The target was a DUF2247 family protein from Pseudomonas citronellolis, possibly a single domain of it.

Target sequence: MVLDGGFCFSEAPWLGWGDIAYGLEHGFLSPVGVVEYAVEGLSAESPVEEYELACMTGDDASDVRECVGRLAASSAQDIEEAKKSWIFLIFLWVFNNKNKYRDPLGVLRSCMRILIIQSLLLL

Starting nanobody, numbered sequentially along the chain: QVQLVESGGGSVQAGGSLRLSCVASGDIDFIGALGWFRQAPGKEREGVAALNRGSERTYYADSVKGRFTVSLDNAKNTVYLQMNSLKPEDTALYYCAALEAFIDEEDWREEYDYWGQGTQVTVSA

Computed backbone of the complex, before any changes:
Amino acid sequence: MVLDGGFCFSEAPWLGWGDIAYGLEHGFLSPVGVVEYAVEGLSAESPVEEYELACMTGDDASDVRECVGRLAASSAQDIEEAKKSWIFLIFLWVFNNKNKYRDPLGVLRSCMRILIIQSLLLL
Amino acid sequence: QVQLVESGGGSVQAGGSLRLSCVASGDIDFIGALGWFRQAPGKEREGVAALNRGSERTYYADSVKGRFTVSLDNAKNTVYLQMNSLKPEDTALYYCAALEAFIDEEDWREEYDYWGQGTQVTVSA
């Protein structure tokens, strides 16, 4: 399961780059999805790094990861809020696409297991 | 629905190399992981290598680390298994598999949702 960047932008406008870095690390979002997210979010107020990110391609995976890392480092990160945002997005994605999945409840169980276990290990 | 078709199996002498291919078709956008499994005669099926499609992280059985490489070509929806320094104990039927959920270090050998028919690899001494 890999979510679309446009979906993430439209359904969770509160996401910060720390949240995007979290999703990219865990495979909820791909480098291509990150570029799509950056394109959707561009404005006149956007910093140069966001414009640079939006111009990347799927072949720039390591560059995407580096750029997201720099963007995420400039803001406070709350891992528990990141997990809540990704739980919401994953649930909504699976619900909207349940006819595409062989076992939609099994997918949700697998995602919750990883997110819950990682939270316990950090305590 | 996802369909998986393996190719590239064959016979090779020990120390040789082979590259397996698996072409995925259907609802591939909803696949989170792709993997290779093998089953030798009289043995249980075992995980060989797997790839998380989102993070691009790869996982390997200890017996194949440093010799085998899994990779994905997204443009062709094709996963590869490059097998180098082949040994007689690598002789098995190799299966491509796909999982709707995603994988990590602890769970990459879990039951996968879709399976290919298998391609035979035979390594002679």
């Amino acid at each position: 399961m890999v979510l679309d960047g446009g979906f993430c932008f439209s359904e969770a406008p509160w996401l910060g780059w720390g949240d995007i870095a979290y999703g990219l690390e865990h495979g909820f979002l791909s480098p291509v999805g990150v570029v799509e997210y950056a394109v959707e979010g561009l404005s006149a107020e956007s910093p140069v790094e966001e414009y640079e990110l939006a111009c990347m391609t799927g072949d720039d995976a390591s560059d995407v990861r580096e750029c997201v890392g720099r963007l995420a480092a400039s803001s406070a990160q709350d891992i528990e809020e990141a997990k809540k945002s990704w739980i919401f997005l994953i649930f909504l994605w699976v619900f909207n696409n349940k006819n595409k999945y062989r076992d939609p409840l099994g997918v949700l169980r697998s995602c919750m297991r990883i997110l819950i276990i990682q939270s316990l290990l950090l305590l | 629905q996802v369909q998986l078709v393996e190719s590239g199996g064959g016979s090779v002498q020990a120390g040789g190399s082979l590259r397996l291919s698996c072409v995925a078709s259907g609802d591939i956008d909803f696949i989170g992981a792709l993997g290779w499994f093998r089953q030798a005669p009289g043995k249980e099926r075992e995980g060989v290598a797997a790839l998380n499609r989102g993070s691009e992280r790869t996982y390997y059985a200890d017996s194949v680390k440093g010799r085998f490489t899994v990779s994905l070509d997204n443009a062709k929806n094709t996963v590869y298994l490059q097998m180098n320094s082949l040994k007689p104990e690598d002789t098995a039927l190799y299966y491509c598999a796909a999982l709707e959920a995603f994988i990590d270090e602890e769970d990459w050998r879990e039951e996968y949702d879709y399976w290919g028919q298998g391609t035979q690899v035979t390594v002679s001494a």

All structures and outcomes here are computed predictions, not laboratory measurements.

## Glu100 to arginine

Arginine in place of the nanobody's Glu100, in CDR3, was predicted to be very harmful. Glutamate had hydrogen-bonded to the backbone of target Met1, Arg102 and Asp103 and rested against Tyr101 and Arg102. The mutant could not be placed reliably, perhaps because arginine cannot accept those side-chain bonds and brings positive charge near target Arg102. The starting design remained the reference.

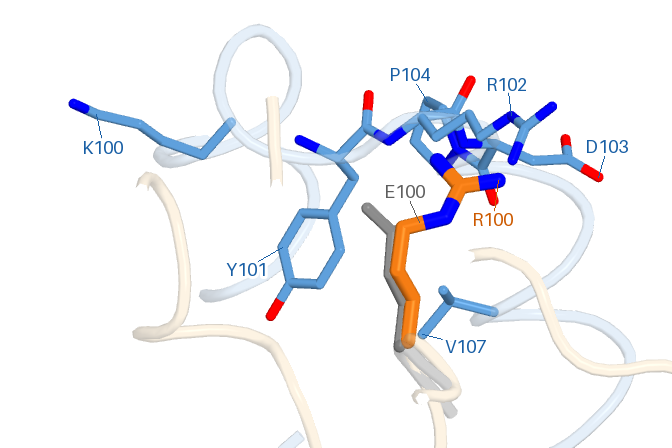
Arginine (orange) in place of Glu100 (gray), overlaid on the reference pose beside target Tyr101, Arg102 and Asp103 (blue). The close-ups each come from a single predicted structure, whose polar contacts are dashed; the text goes by what most predictions agree on, which may be fewer bonds.

## Phe102 to proline

Proline in place of CDR3's Phe102 was expected to help. Phenylalanine had lain against target Met1, Phe28, Cys111 and Ile114. Proline kept all but Met1, which gained a backbone hydrogen bond with nanobody Phe30. The compact ring may have suited this nonpolar patch while stiffening the loop. This mutant became the reference.

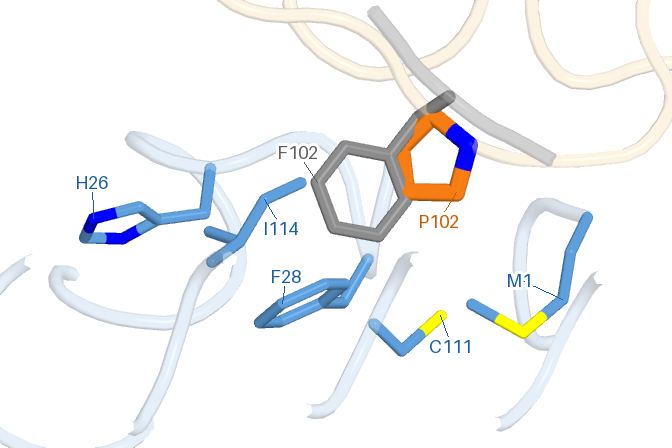
Proline in place of Phe102, with target Met1, Phe28, Cys111 and Ile114.

## Glu110 to phenylalanine

Phenylalanine in place of Glu110 in CDR3 was predicted to be harmless, though no improvement, and was not kept. A salt bridge to target Arg113 dwindled to a glancing contact, suggesting that this charge pair contributed little.

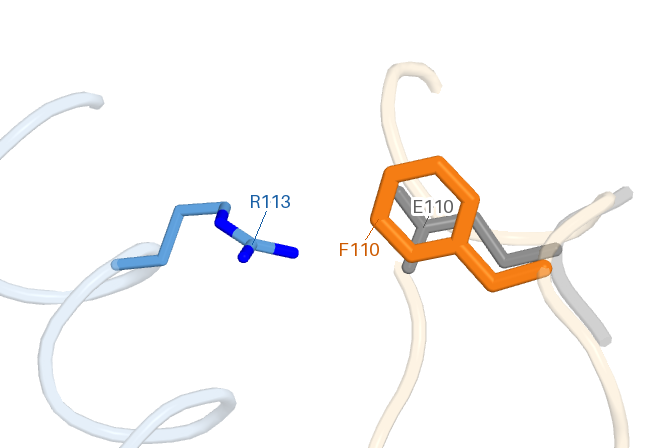
Phenylalanine in place of Glu110, with target Arg113.

## Gly32 to alanine, Tyr114 to histidine

Together, alanine in place of Gly32 (CDR1) and histidine in place of Tyr114 (CDR3) were expected to hurt badly. Alanine pressed on target Met1, which glycine had only brushed, while histidine lost most of tyrosine's contact with target Arg102. Nanobody Glu100 also lost its bond to target Asp103. New contacts at target Val107 and Arg113 evidently did not compensate. Neither mutation could be blamed separately, and both were dropped.

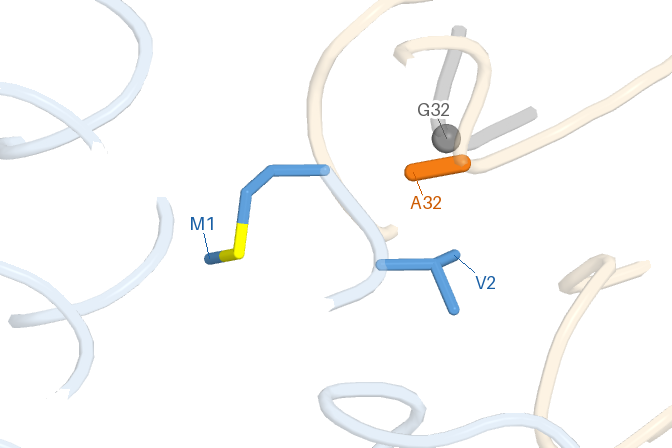
Alanine in place of Gly32, with target Met1 and Val2.

## Pro102 to asparagine

With asparagine in place of the nanobody's Pro102, the change was predicted to be harmful. Asparagine hydrogen-bonded to the backbone of target Met1, His26 and Gly27 and still met Phe28, but left Cys111 and Ile114. Nanobody Phe30 lost its bond to Met1. Polar bonds seemed a poor trade for nonpolar contact here, and proline stayed.

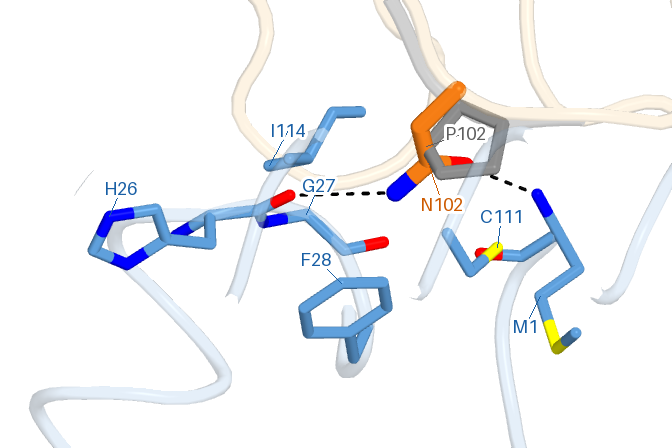
Asparagine in place of Pro102, with target Met1, His26, Gly27, Phe28, Cys111 and Ile114.

## Glu100 to phenylalanine

Phenylalanine in place of the nanobody's Glu100 was expected to hurt. The ring lay against target Lys100 and Tyr101, but glutamate's hydrogen bonds were gone, as were the contacts of nanobody Phe30 with target Met1 and Pro102 with target Phe28. Despite gains elsewhere, including a salt bridge from nanobody Asp27 to target Lys100, the site appeared to need a hydrogen-bond acceptor. Glutamate stayed.

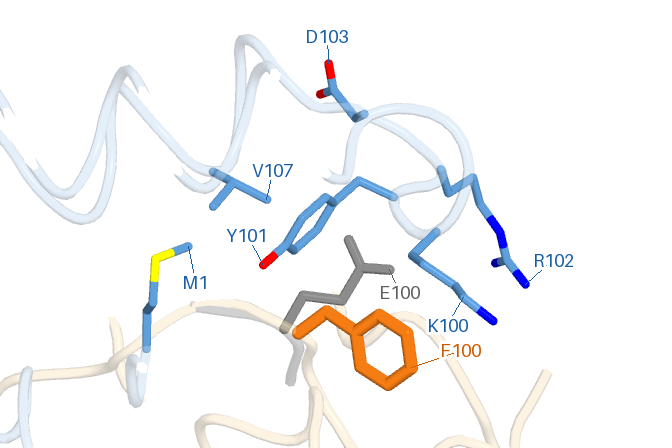
Phenylalanine in place of Glu100, with target Lys100, Tyr101, Arg102 and Asp103.

## Gly32 to leucine, Gly54 to glutamate

The mutant with leucine in place of Gly32 and glutamate in place of CDR2's Gly54 was predicted to be very harmful and was discarded. Gly32 had skimmed target Met1 and Val2, and Gly54 had skimmed Val2, Gly27 and Leu29 through Pro31. No dependable binding arrangement emerged, possibly because one or both new side chains lacked room.

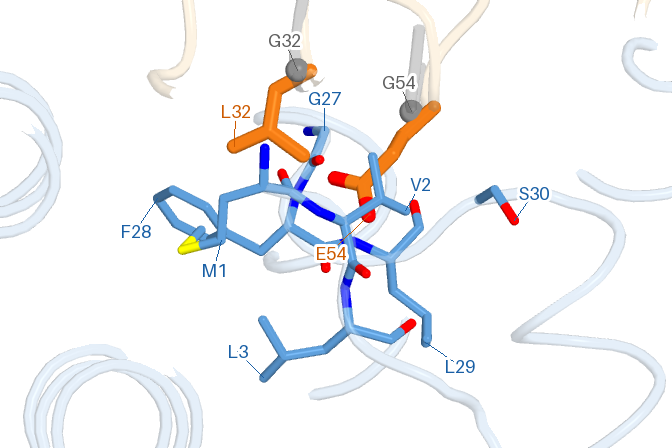
Leucine in place of Gly32 and glutamate in place of Gly54, overlaid on the reference pose near target Met1, Val2, Gly27 and Ser30.

## Phe30 to tryptophan

Tryptophan in place of Phe30 in CDR1 was predicted to be helpful. It kept the backbone bond to target Met1 and the contacts with Asn97, Lys100 and Tyr101. It also reached Trp93, which phenylalanine had touched in the starting design but not in the reference. The broader ring probably covered this partly aromatic surface better. The mutant became the reference.

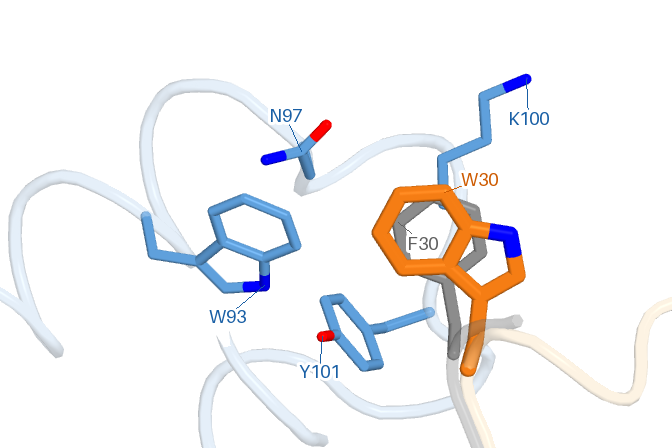
Tryptophan in place of Phe30, with target Trp93, Asn97, Lys100 and Tyr101.

## Arg53 to glutamate, Glu100 to glutamine

Combining glutamate in place of Arg53 (CDR2) with glutamine in place of Glu100 was expected to hurt. Position 53 lost its faint contact with target Val2. Glutamine bonded to the backbone of target Lys100 and Arg102, but no longer to Met1 or Asp103. Nanobody Trp30 and Asn52 lost their bonds to target Met1 and His26, while Gly54 gained one to Arg65. A neutral amide may have been an imperfect substitute for the carboxylate, though the pairing left that uncertain. Neither mutation was kept.

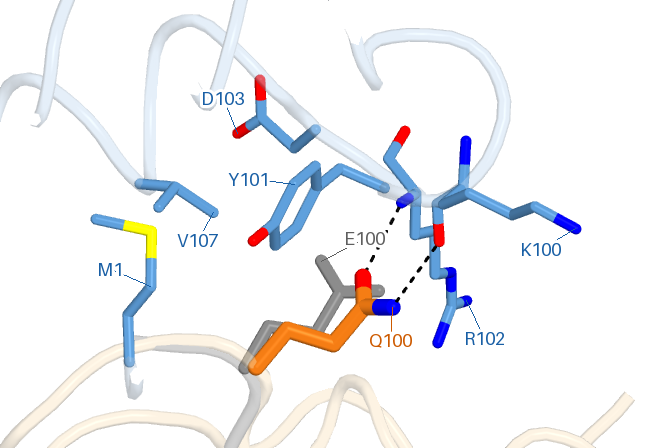
Glutamine in place of Glu100, with target Met1, Lys100, Arg102 and Asp103.

## Glu106 to tryptophan, Asp113 to glutamine

Two CDR3 mutations, tryptophan in place of Glu106 and glutamine in place of Asp113, were jointly expected to help. Position 106 had no consistent target contact before or after, and position 113 kept its backbone hydrogen bond to target Arg102. The contacts did not explain the gain, and neither mutation could be credited alone. Both entered the reference.

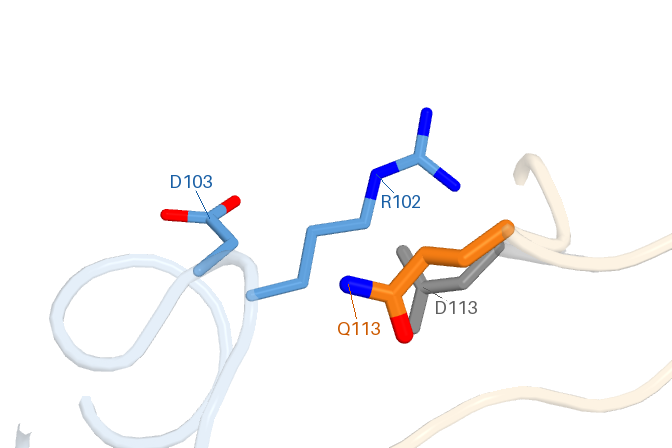
Glutamine in place of Asp113, with target Arg102 and Asp103.

## Glu110 to valine

Valine in place of the nanobody's Glu110 was predicted to be harmless, with no clear benefit. It only grazed target Arg113, and nanobody Asp104 lost contact with target Ile114. The salt bridge again looked dispensable, but glutamate stayed.

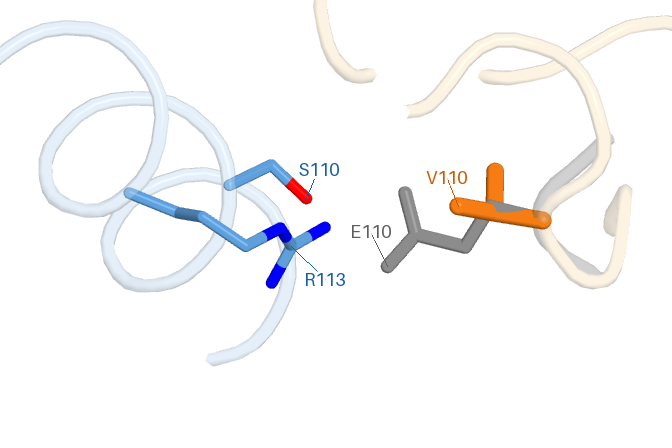
Valine in place of Glu110, with target Ser110 and Arg113.

## Tyr114 to glutamate

Glutamate in place of the nanobody's Tyr114 was expected to hurt severely. It formed a salt bridge with target Arg102, against which tyrosine had packed, and nanobody Glu100 gained contact with target Val107. A broad aromatic face probably suited this arginine better than an opposite charge, consistent with the earlier histidine-containing mutant. Tyrosine was retained.

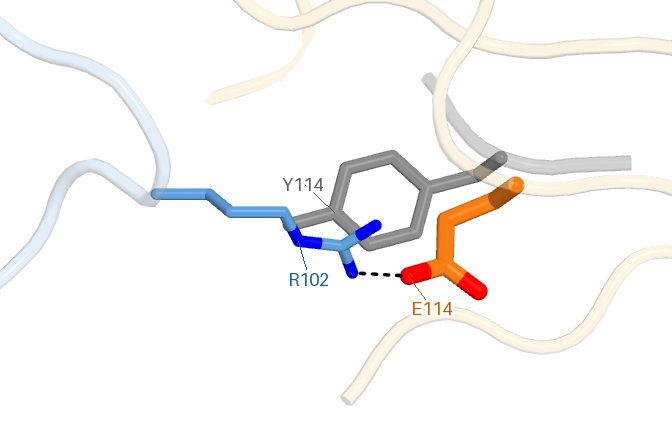
Glutamate in place of Tyr114, with target Arg102.

## Gly54 to alanine

Alanine in place of the nanobody's Gly54 was predicted to be harmful. It turned glycine's light contacts into packing on target Val2, Gly27 and Ser30 and a backbone hydrogen bond to Arg65. These additions did not explain the decline, although crowding or a need for glycine's flexibility would fit both substitutions tried here. Glycine stayed.

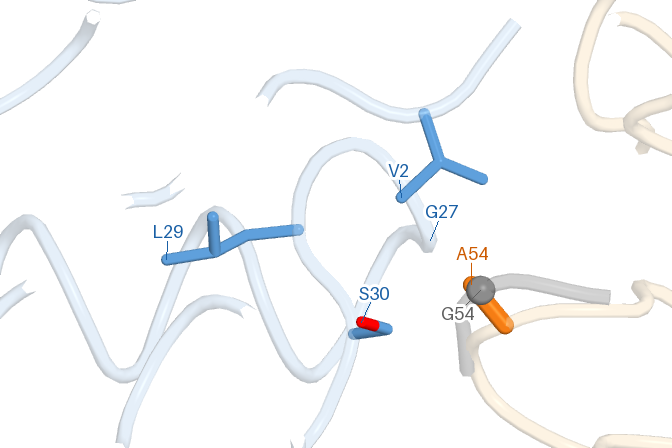
Alanine in place of Gly54, with target Val2, Gly27, Leu29 and Ser30.

## Gly32 to proline

Proline in place of the nanobody's Gly32 was expected to hurt greatly and was not kept. Like glycine, it made only faint contact with target Met1, and it also grazed Val2. Nanobody Asn52 lost its bond to target His26, while Glu100 gained contact with target Val107. Such modest shifts hardly explained the loss, but every mutant lacking Gly32 fared badly, suggesting a constraint on space or backbone shape.

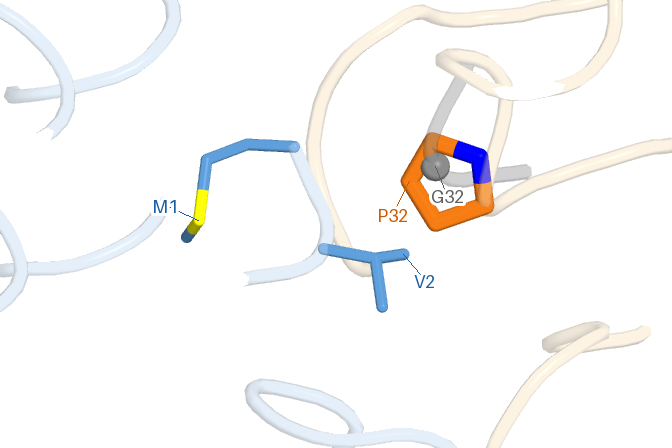
Proline in place of Gly32, with target Met1 and Val2.

## Asp104 to leucine

For leucine in place of Asp104 in CDR3, the predicted effect was harmful. Both side chains rested on target Ile114, and nanobody Glu111 gained a hydrogen bond to target Ser110. The contacts offered no clear reason for the decline. Aspartate stayed.

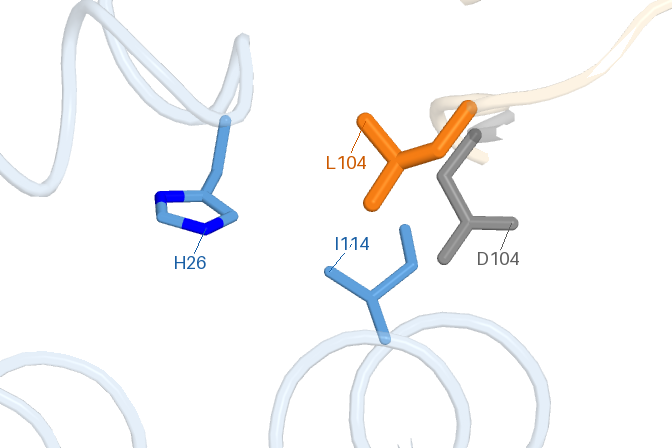
Leucine in place of Asp104, with target His26 and Ile114.

## What the predictions favored

The best design carried Trp30, Pro102, Trp106 and Gln113. It was predicted to be far better than the start, with a confidently modelled interface.

Its sequence: QVQLVESGGGSVQAGGSLRLSCVASGDIDWIGALGWFRQAPGKEREGVAALNRGSERTYYADSVKGRFTVSLDNAKNTVYLQMNSLKPEDTALYYCAALEAPIDEWDWREEYQYWGQGTQVTVSA

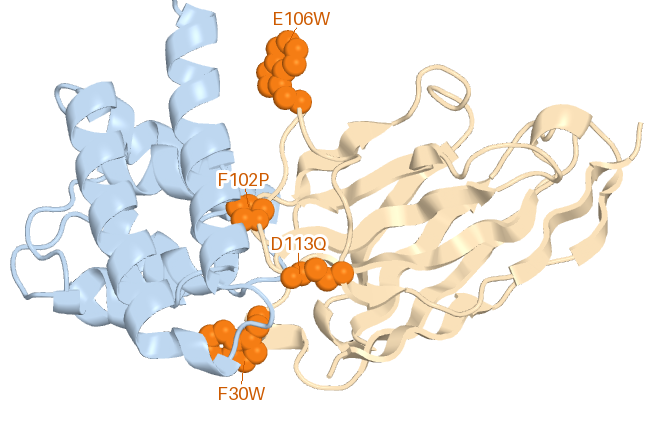
The whole complex, with the target pale blue, the nanobody pale orange and side chains differing from the start as orange spheres.

The predictions favored a large aromatic at nanobody position 30, covering target Trp93, Asn97, Lys100 and Tyr101, and a compact nonpolar ring at 102, against target Met1, Phe28, Cys111 and Ile114. Around target Arg102, they favored glutamate at 100 to bond with the backbone and tyrosine at 114 to pack against the side chain.

Nanobody Asn52, Ser55, Arg57 and Asp107 supplied polar contacts to target His26, Arg65, Glu25 and Arg113, respectively, but were never varied. Position 110 tolerated losing its salt bridge, and Trp106 and Gln113 were supported only as a pair.

The predictions argued against replacing nanobody Gly32, Gly54 or Glu100, and against leucine at 104. They also disfavored trading the packing at 102 or 114 for hydrogen bonds or a salt bridge, since added contacts did not by themselves make a better design.